Side-chain replacements in a minibinder against a HicB family protein

The target is a bacterial predicted nuclease of the RNase H fold, HicB family, or possibly one domain of it.

Target sequence: MNSYLHYKDYIGSVVFSEDDEVFHGKVIGIKDLLSFEGDSVSALIEDFHDAIDEYLEYCNENGKKPEKPFKGSFNVRIQPDLHRAAALAASASGKTLNAFVEDAIRLNIINTEQQ

Starting minibinder: PPPYRIIVEPKSETYPPDSVQEIVEAFLAEMEVVEIDGELYASGFRTVTREVPGFGERRFTLTPAVSEDDGTLVQEIIDAETGEVIARIIIRPR

Predicted starting complex, target first:
Amino acid sequence: MNSYLHYKDYIGSVVFSEDDEVFHGKVIGIKDLLSFEGDSVSALIEDFHDAIDEYLEYCNENGKKPEKPFKGSFNVRIQPDLHRAAALAASASGKTLNAFVEDAIRLNIINTEQQ
Amino acid sequence: PPPYRIIVEPKSETYPPDSVQEIVEAFLAEMEVVEIDGELYASGFRTVTREVPGFGERRFTLTPAVSEDDGTLVQEIIDAETGEVIARIIIRPR
């Protein structure tokens, strides 16, 4: 089971590396690659906070707007036939395609959490 | 932890994010960063050939590190055929 860390609206995922005997972490939900690590829970959390603070400082110093994760918009590529079927099904249900897809994602998440 | 932090900014308009990540990881796996007398140095020019799903075999180069005033090193991964910047690698002193 993976645990997630939260700091200043950023989310970090964590895995343990037996070979290196450390926890490795990665900031998720942004395109920039930003990692952190620690050999204890306290060290890991501290490094996560430091990574985020250093990233924000870097962005400020370089006139770069820091990326924010999970804005609710993302690109997907699906099979053309599925795209057409989804658009037609949404229309038949009186929904926009966006609403149809959001409902499908919500349902799939609910089903995954119940398994 | 090392005396530096690496930030990678993907820049490609050609390759999908998963492919960019694999290319970046190939360069990071062989990257050497050392501190000598308080200054950072990174390994220089290197070329990597990789099979990229949907694109075939492609060549990428890592530029020599350019030092900034605050001791930060910047390198770029470049598509050898097109000159497109695939990613920027920023190596900041901690």
């Amino acid at each position: 089971m993976n645990s997630y860390l939260h700091y200043k609206d950023y989310i970090g995922s964590v895995v343990f590396s037996e070979d290196d005997e450390v926890f490795h972490g990665k900031v998720i939900g942004i395109k920039d690659l930003l990692s952190f690590e620690g050999d204890s829970v306290s060290a890991l959390i501290e490094d996560f906070h430091d990574a985020i603070d250093e990233y924000l400082e870097y962005c400020n110093e370089n006139g770069k707007k820091p990326e924010k994760p999970f804005k609710g918009s993302f690109n997907v590529r699906i099979q053309p036939d599925l795209h057409r079927a989804a658009a037609l099904a949404a229309s038949a249900s009186g929904k926009t395609l966006n609403a149809f897809v959001e409902d499908a994602i919500r349902l799939n998440i609910i089903n995954t959490e119940q398994q | 932890p090392p005396p530096y932090r690496i930030i990678v900014e993907p820049k490609s308009e050609t390759y999908p994010p998963d492919s960019v990540q694999e290319i970046v990881e190939a360069f990071l796996a062989e990257m050497e960063v050392v501190e000598i007398d308080g200054e950072l140095y990174a390994s220089g020019f290197r070329t990597v050939t990789r099979e990229v799903p949907g694109f075939g075999e492609r060549r990428f180069t890592l530029t020599p590190a350019v030092s900034e005033d605050d001791g930060t090193l910047v390198q770029e991964i470049i598509d050898a055929e097109t000159g497109e910047v695939i990613a920027r690698i920023i190596i900041r002193p901690r």

All structures and binding effects here are computed, and would need confirming by experiment.

The first mutant has alanine in place of Val24, a residue in the binder's first helix that only grazes target Leu33. With this replacement, predicted affinity climbs, and the mutant becomes the incumbent. Ala24 is no more engaged than the valine, but binder Pro17 now meets target Lys31, and binder Gln21 hydrogen-bonds to target Lys26 and the Ile30 backbone. The smaller side chain may let the helix settle more favorably.

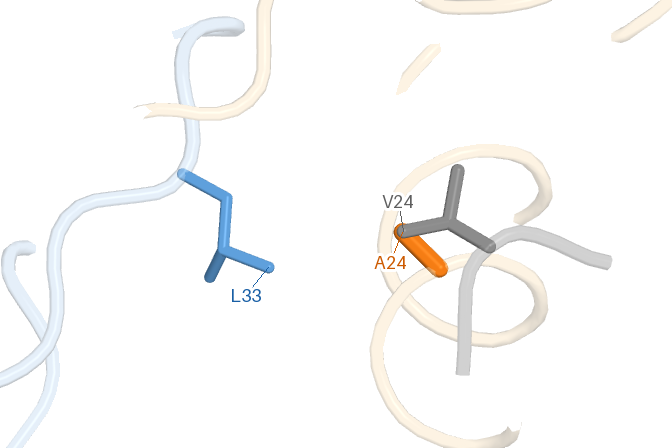
Alanine in place of Val24 beside target Leu33, with the old side chain gray, the new one orange and the target's residues blue. In every panel, a dashed line is a polar contact in that particular model; a bond that most other predictions lack is treated as absent in the text.

Next come lysine in place of Arg5 and arginine in place of Pro10, both on the binder's first strand. Arg5 forms salt bridges with target Asp47 and Glu54, lies against Ala51 and hydrogen-bonds to the Ser35 backbone; Pro10 rests on target Lys31. The takeaway is that predicted binding deteriorates sharply. No reliable bound arrangement emerges. Lysine may be unable to reproduce arginine's spread of hydrogen bonds, but either replacement could be responsible.

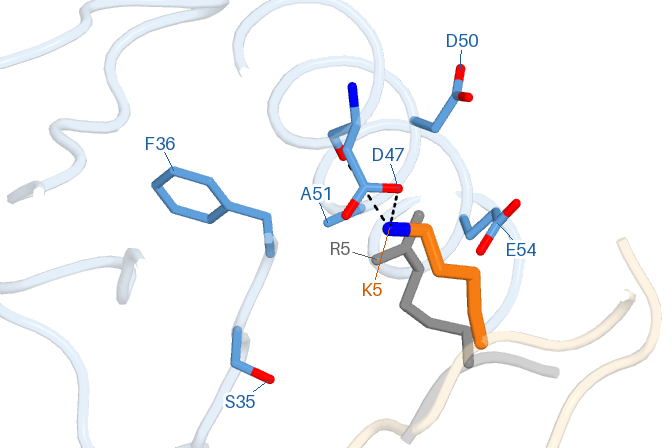
Lysine in place of Arg5, with target Ser35, Asp47, Ala51 and Glu54.

Tryptophan in place of Glu9 changes a first-strand residue that hydrogen-bonds to target Tyr58, pairs with Lys64 and sits near the like charge of Asp32. This binder is predicted to underperform the incumbent. The indole touches only target Lys64, and despite small packing gains elsewhere, it probably fails to repay the lost interactions.

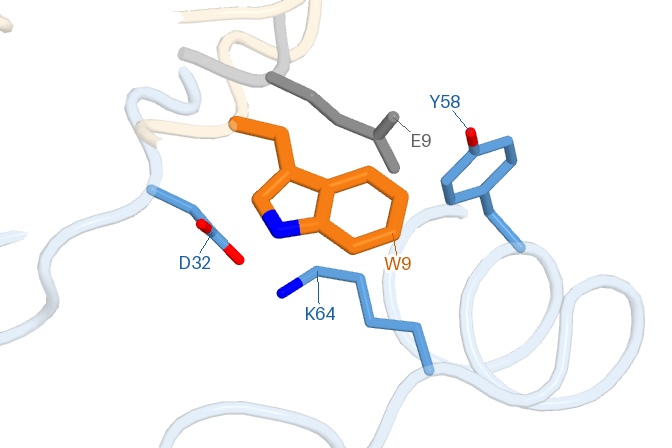
Tryptophan in place of Glu9, with target Asp32, Tyr58 and Lys64.

Another mutant combines arginine in place of Leu28, in the first helix, with methionine in place of Arg92, on the eighth strand. Leu28 just brushes target Leu33, while Arg92 lies on target Tyr58 and pairs with Glu61. In the calculations, the pair appears to compromise binding. Arg28 hydrogen-bonds to target Ser35 and Met92 keeps the tyrosine contact, but the salt bridge goes, and binder Gln21 loses target Lys26 and Leu33. Either loss could account for the decline.

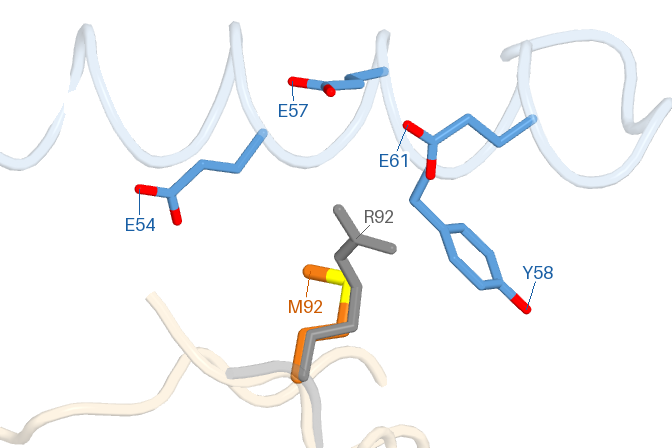
Methionine in place of Arg92, with target Glu54, Glu57, Tyr58 and Glu61.

Valine in place of Arg5 returns to the binder residue that bridges target Asp47 and Glu54, this time as a single change. Where it is made, modelled affinity falls steeply. The binder can no longer be placed with confidence. Valine suits a strand, but has neither the reach nor the charge to engage those carboxylates, which is the likely trouble.

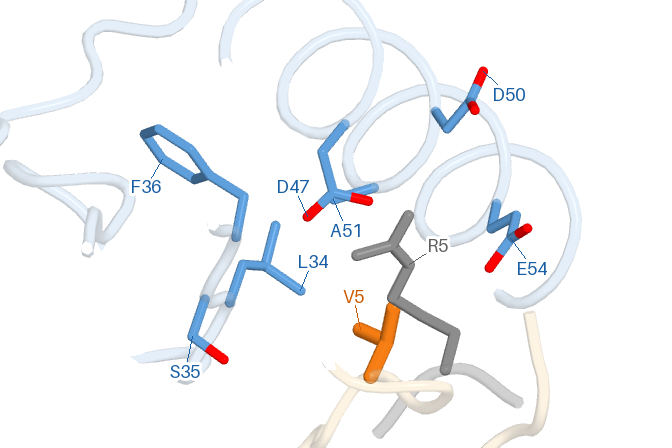
Valine in place of Arg5, with target Ser35, Asp47, Ala51 and Glu54.

Serine in place of Arg5 puts a small polar group where arginine meets the same acids and the target's Ser35 backbone. The upshot is that computed binding deteriorates badly. There is no trustworthy complex to inspect, but polarity alone seems insufficient on so short a side chain.

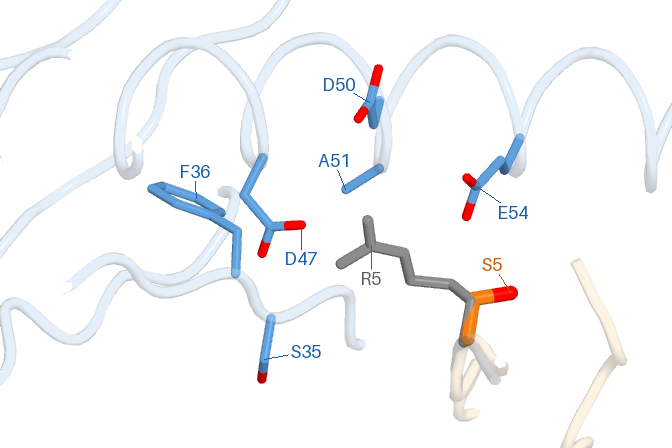
Serine in place of Arg5, laid onto the earlier design's pose near target Ser35, Asp47 and Glu54.

Isoleucine in place of Arg5 offers a larger hydrophobic group where arginine, besides its polar contacts, leans on target Ala51. This binder is expected to fall far short of the incumbent. Its docking is uncertain too, suggesting that nonpolar bulk cannot stand in for the guanidinium group.

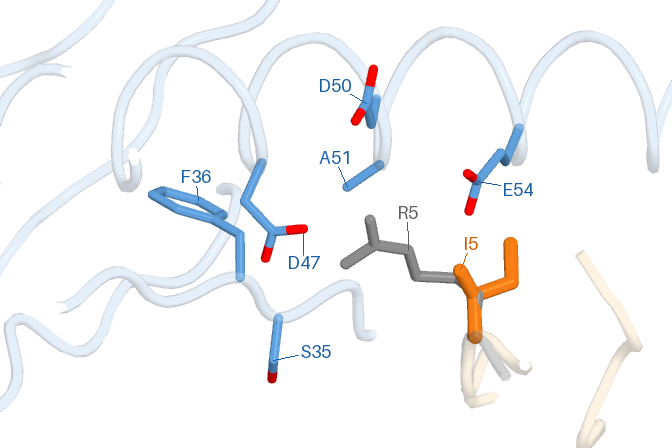
Isoleucine in place of Arg5, laid onto the earlier design's pose near target Asp47, Ala51 and Glu54.

On the binder's eighth strand, arginine in place of Ile90 alters a residue that sits against target Tyr58. By prediction, it appears to compromise binding severely. No convincing binding mode is found. Although the target helix is rich in acids, this spot faces an aromatic ring, where burying a charge is probably costly.

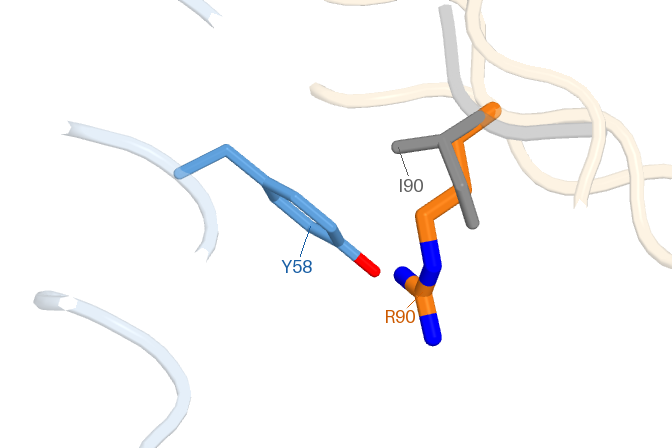
Arginine in place of Ile90, with target Tyr58.

Tyrosine in place of Arg94 changes the binder's last residue, a loop position with salt bridges to target Asp47, Asp50 and Glu54. Where this replacement is made, predicted affinity plunges. The complex is left poorly defined, presumably because a neutral ring cannot complement that cluster of negative charge.

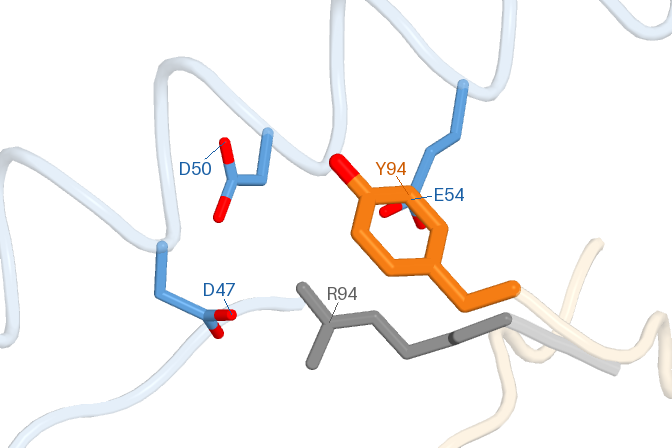
Tyrosine in place of Arg94, laid onto the earlier design's pose near target Asp47, Asp50 and Glu54.

Phenylalanine in place of Glu9 comes together with isoleucine in place of Ala24. The glutamate engages target Tyr58 and Lys64, and the alanine hardly reaches target Leu33. The takeaway here is that modelled binding holds roughly steady, so the incumbent stays. Phe9 nestles among target Asp32, Tyr55, Tyr58, Cys59 and Lys64, and Ile24 makes real contact with target Leu33. However, binder Ile7, Pro17 and Gln21 let go of target Tyr58, Lys31 and Lys26, respectively. Gains and losses may cancel, though neither replacement can be judged separately.

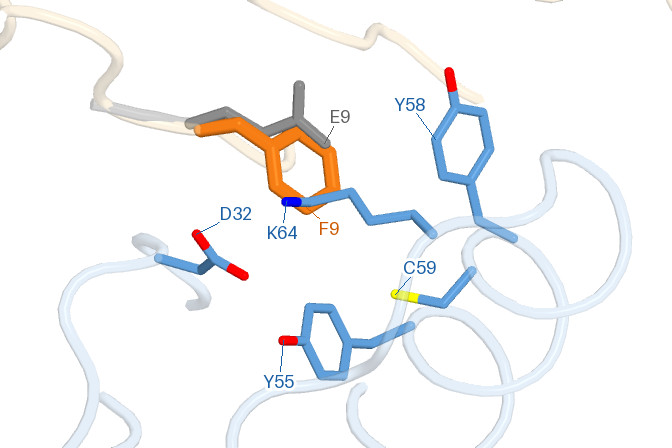
Phenylalanine in place of Glu9, with target Asp32, Tyr55, Tyr58, Cys59 and Lys64.

Tyrosine in place of Arg92 changes only the binder residue that spans target Tyr58 and Glu61. The binder with this replacement underperforms the incumbent in the calculations. Tyr92 rests on target Glu54 instead, and binder Glu9 loses its packing against target Tyr58. The methionine mutant also lacks the salt bridge, which is consistent with positive charge being useful here.

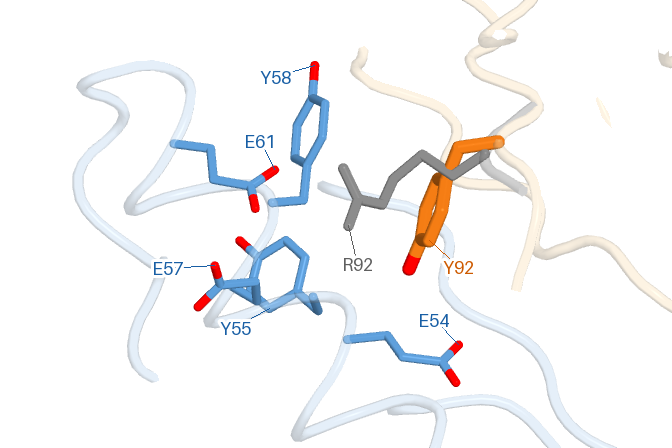
Tyrosine in place of Arg92, with target Glu54, Tyr58 and Glu61.

Methionine in place of Arg94 puts a long, flexible, neutral chain where the binder pairs with target Asp47, Asp50 and Glu54. As modelled, it appears to compromise binding greatly. Once again the binder has no dependable placement. With tyrosine faring similarly, the missing charge is a likelier cause than shape.

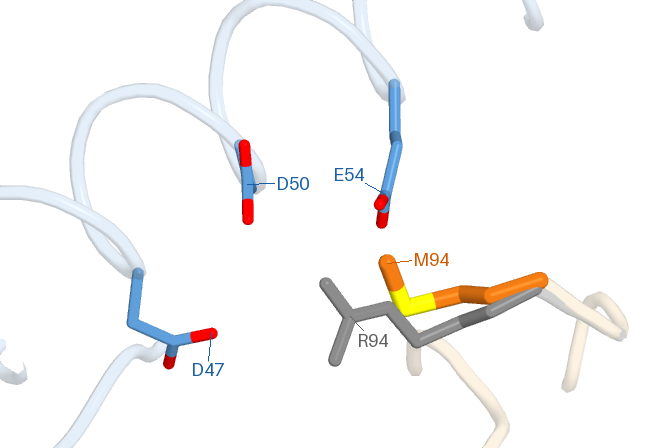
Methionine in place of Arg94, laid onto the earlier design's pose near target Asp47, Asp50 and Glu54.

Back on the first strand, alanine in place of Pro10 changes a binder residue touching target Lys31. With this replacement, expected affinity climbs, and Ala10 joins Ala24 in the incumbent. Alanine keeps that contact and adds a backbone hydrogen bond to target Asp32. Binder Gln21 also reaches the target's Asp32 backbone, binder Arg92 pairs with target Glu57, and binder Glu9 no longer sits close to the Asp32 charge. Proline has no amide hydrogen and restricts the backbone, so removing it plausibly lets the strand fit better.

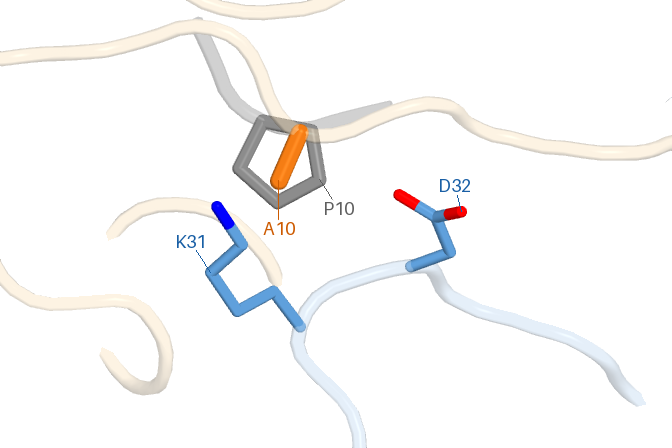
Alanine in place of Pro10, with target Lys31 and Asp32.

The next mutant has valine in place of Ile6, which skims target Leu33 from the first strand, and tryptophan in place of Ile90, which abuts target Tyr58. The upshot is that predicted binding deteriorates. Val6 remains marginal, while Trp90 both touches and hydrogen-bonds to the tyrosine. Meanwhile binder Glu9 loses its packing on that ring, and binder Arg94 its salt bridges to target Asp50 and Glu54. The bulky indole may displace its neighbors, although the valine cannot be ruled out.

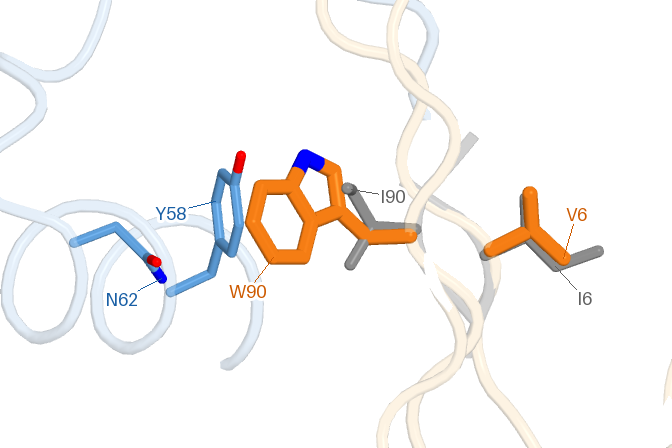
Tryptophan in place of Ile90 and valine in place of Ile6, with target Tyr58 and Asn62.

Valine in place of Ile7 shortens a first-strand side chain lodged among target Leu34, Tyr55 and Tyr58. This binder is predicted to trail the incumbent by a wide margin. Val7 reaches only target Tyr55, and binder Arg92 trades its salt bridge with target Glu57 for a hydrogen bond to the Glu54 backbone. So large an effect from one carbon suggests that this hydrophobic pocket needs to be snugly filled.

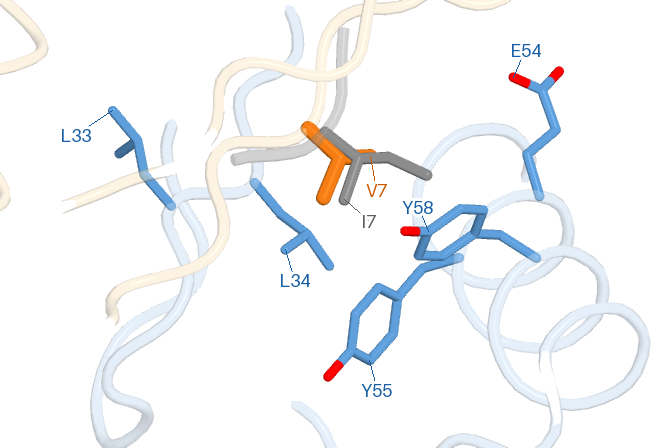
Valine in place of Ile7, with target Leu34, Tyr55 and Tyr58.

Lysine in place of Glu25 reverses a charge in the binder's first helix, where the glutamate pairs with target Lys26 and lies along Leu33. In the prediction, it appears to be about neutral, and it is not carried forward. Lys25 keeps the leucine contact but now faces a like charge. Perhaps solvent screens this pair enough that it matters little.

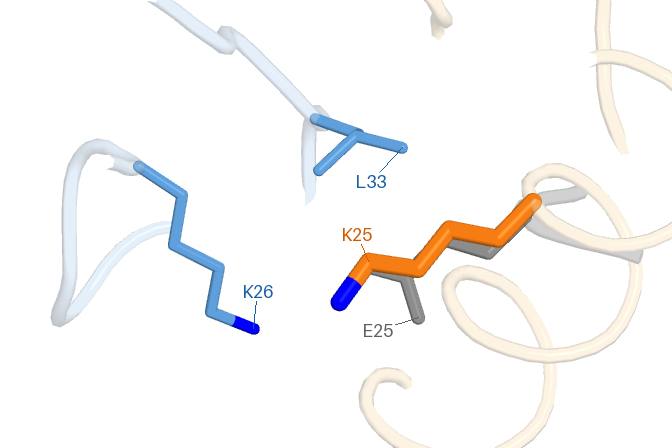
Lysine in place of Glu25, with target Lys26 and Leu33.

Valine in place of Phe45 and proline in place of Asp69 both fall in binder loops with no persistent target contact. Where these replacements are made, computed affinity climbs, and both pass into the incumbent. Neither new residue engages the target steadily, so the contacts do not explain the gain. An effect on loop conformation is conceivable, but neither change can be credited alone.

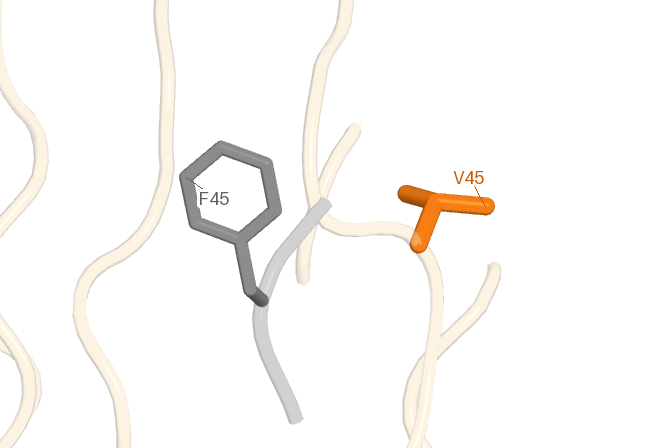
Valine in place of Phe45, with the old binder laid onto the new pose and no target residue close enough to draw.

Tyrosine in place of Gln21 alters a first-helix residue that hydrogen-bonds to target Lys26 and the backbone of Ile30, Lys31 and Asp32, and also touches Leu33. The takeaway is that modelled binding deteriorates. Tyr21 lies against target Lys31 and Leu33 and keeps the Ile30 and Lys31 bonds, but loses those to Lys26 and Asp32; binder Glu25 also leaves target Leu33. A compact amide, with separate donor and acceptor atoms, probably suits this loop better than a phenol.

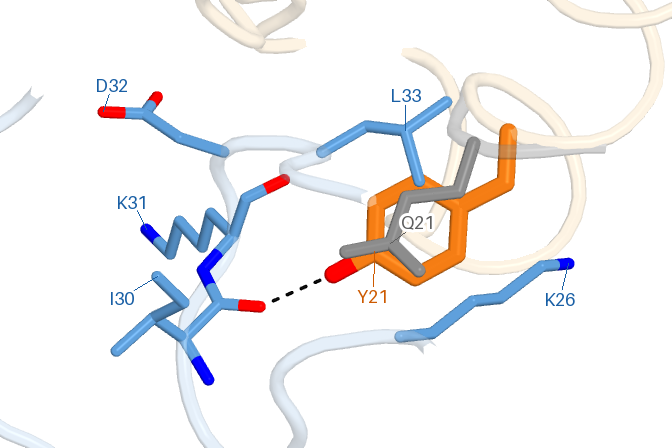
Tyrosine in place of Gln21, with target Lys26, Ile30, Lys31, Asp32 and Leu33.

The best design of the series therefore has alanine in place of both Pro10 and Val24, valine in place of Phe45 and proline in place of Asp69. It is predicted to bind far better than the start, and its interface is modelled with confidence.

Final minibinder: PPPYRIIVEAKSETYPPDSVQEIAEAFLAEMEVVEIDGELYASGVRTVTREVPGFGERRFTLTPAVSEPDGTLVQEIIDAETGEVIARIIIRPR

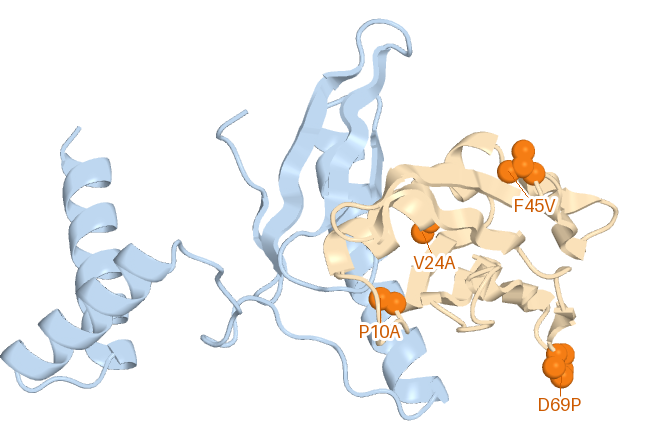
The final complex, with the target pale blue, the binder pale orange and the side chains that differ from the start as orange spheres.

Against this target, the predictions favor arginines facing the acidic helix: binder Arg5 toward target Asp47 and Glu54, binder Arg94 toward target Asp50 and Glu54, and binder Arg92 toward target Glu61. Every mutant with a neutral residue at these positions fares worse, especially at 5 and 94. The target's Leu34, Tyr55 and Tyr58 call for well-fitted hydrophobic partners, supplied by isoleucine at binder positions 7 and 90. Avoid shortening the former or putting a charge on the latter, and be wary of extra bulk at 90.

Along the target's stretch from Ile30 to Leu33, the predictions favor hydrogen bonding and modest side chains: binder Val8 pairing backbone to backbone with target Leu33, alanine rather than proline at 10, glutamine at 21 and alanine at 24. Mutants with aromatic residues at binder positions 9 or 21 bring no predicted benefit, and position 25 tolerates either charge. Away from the interface, binder Val45 and Pro69 are favored as a pair, for reasons the contacts leave open.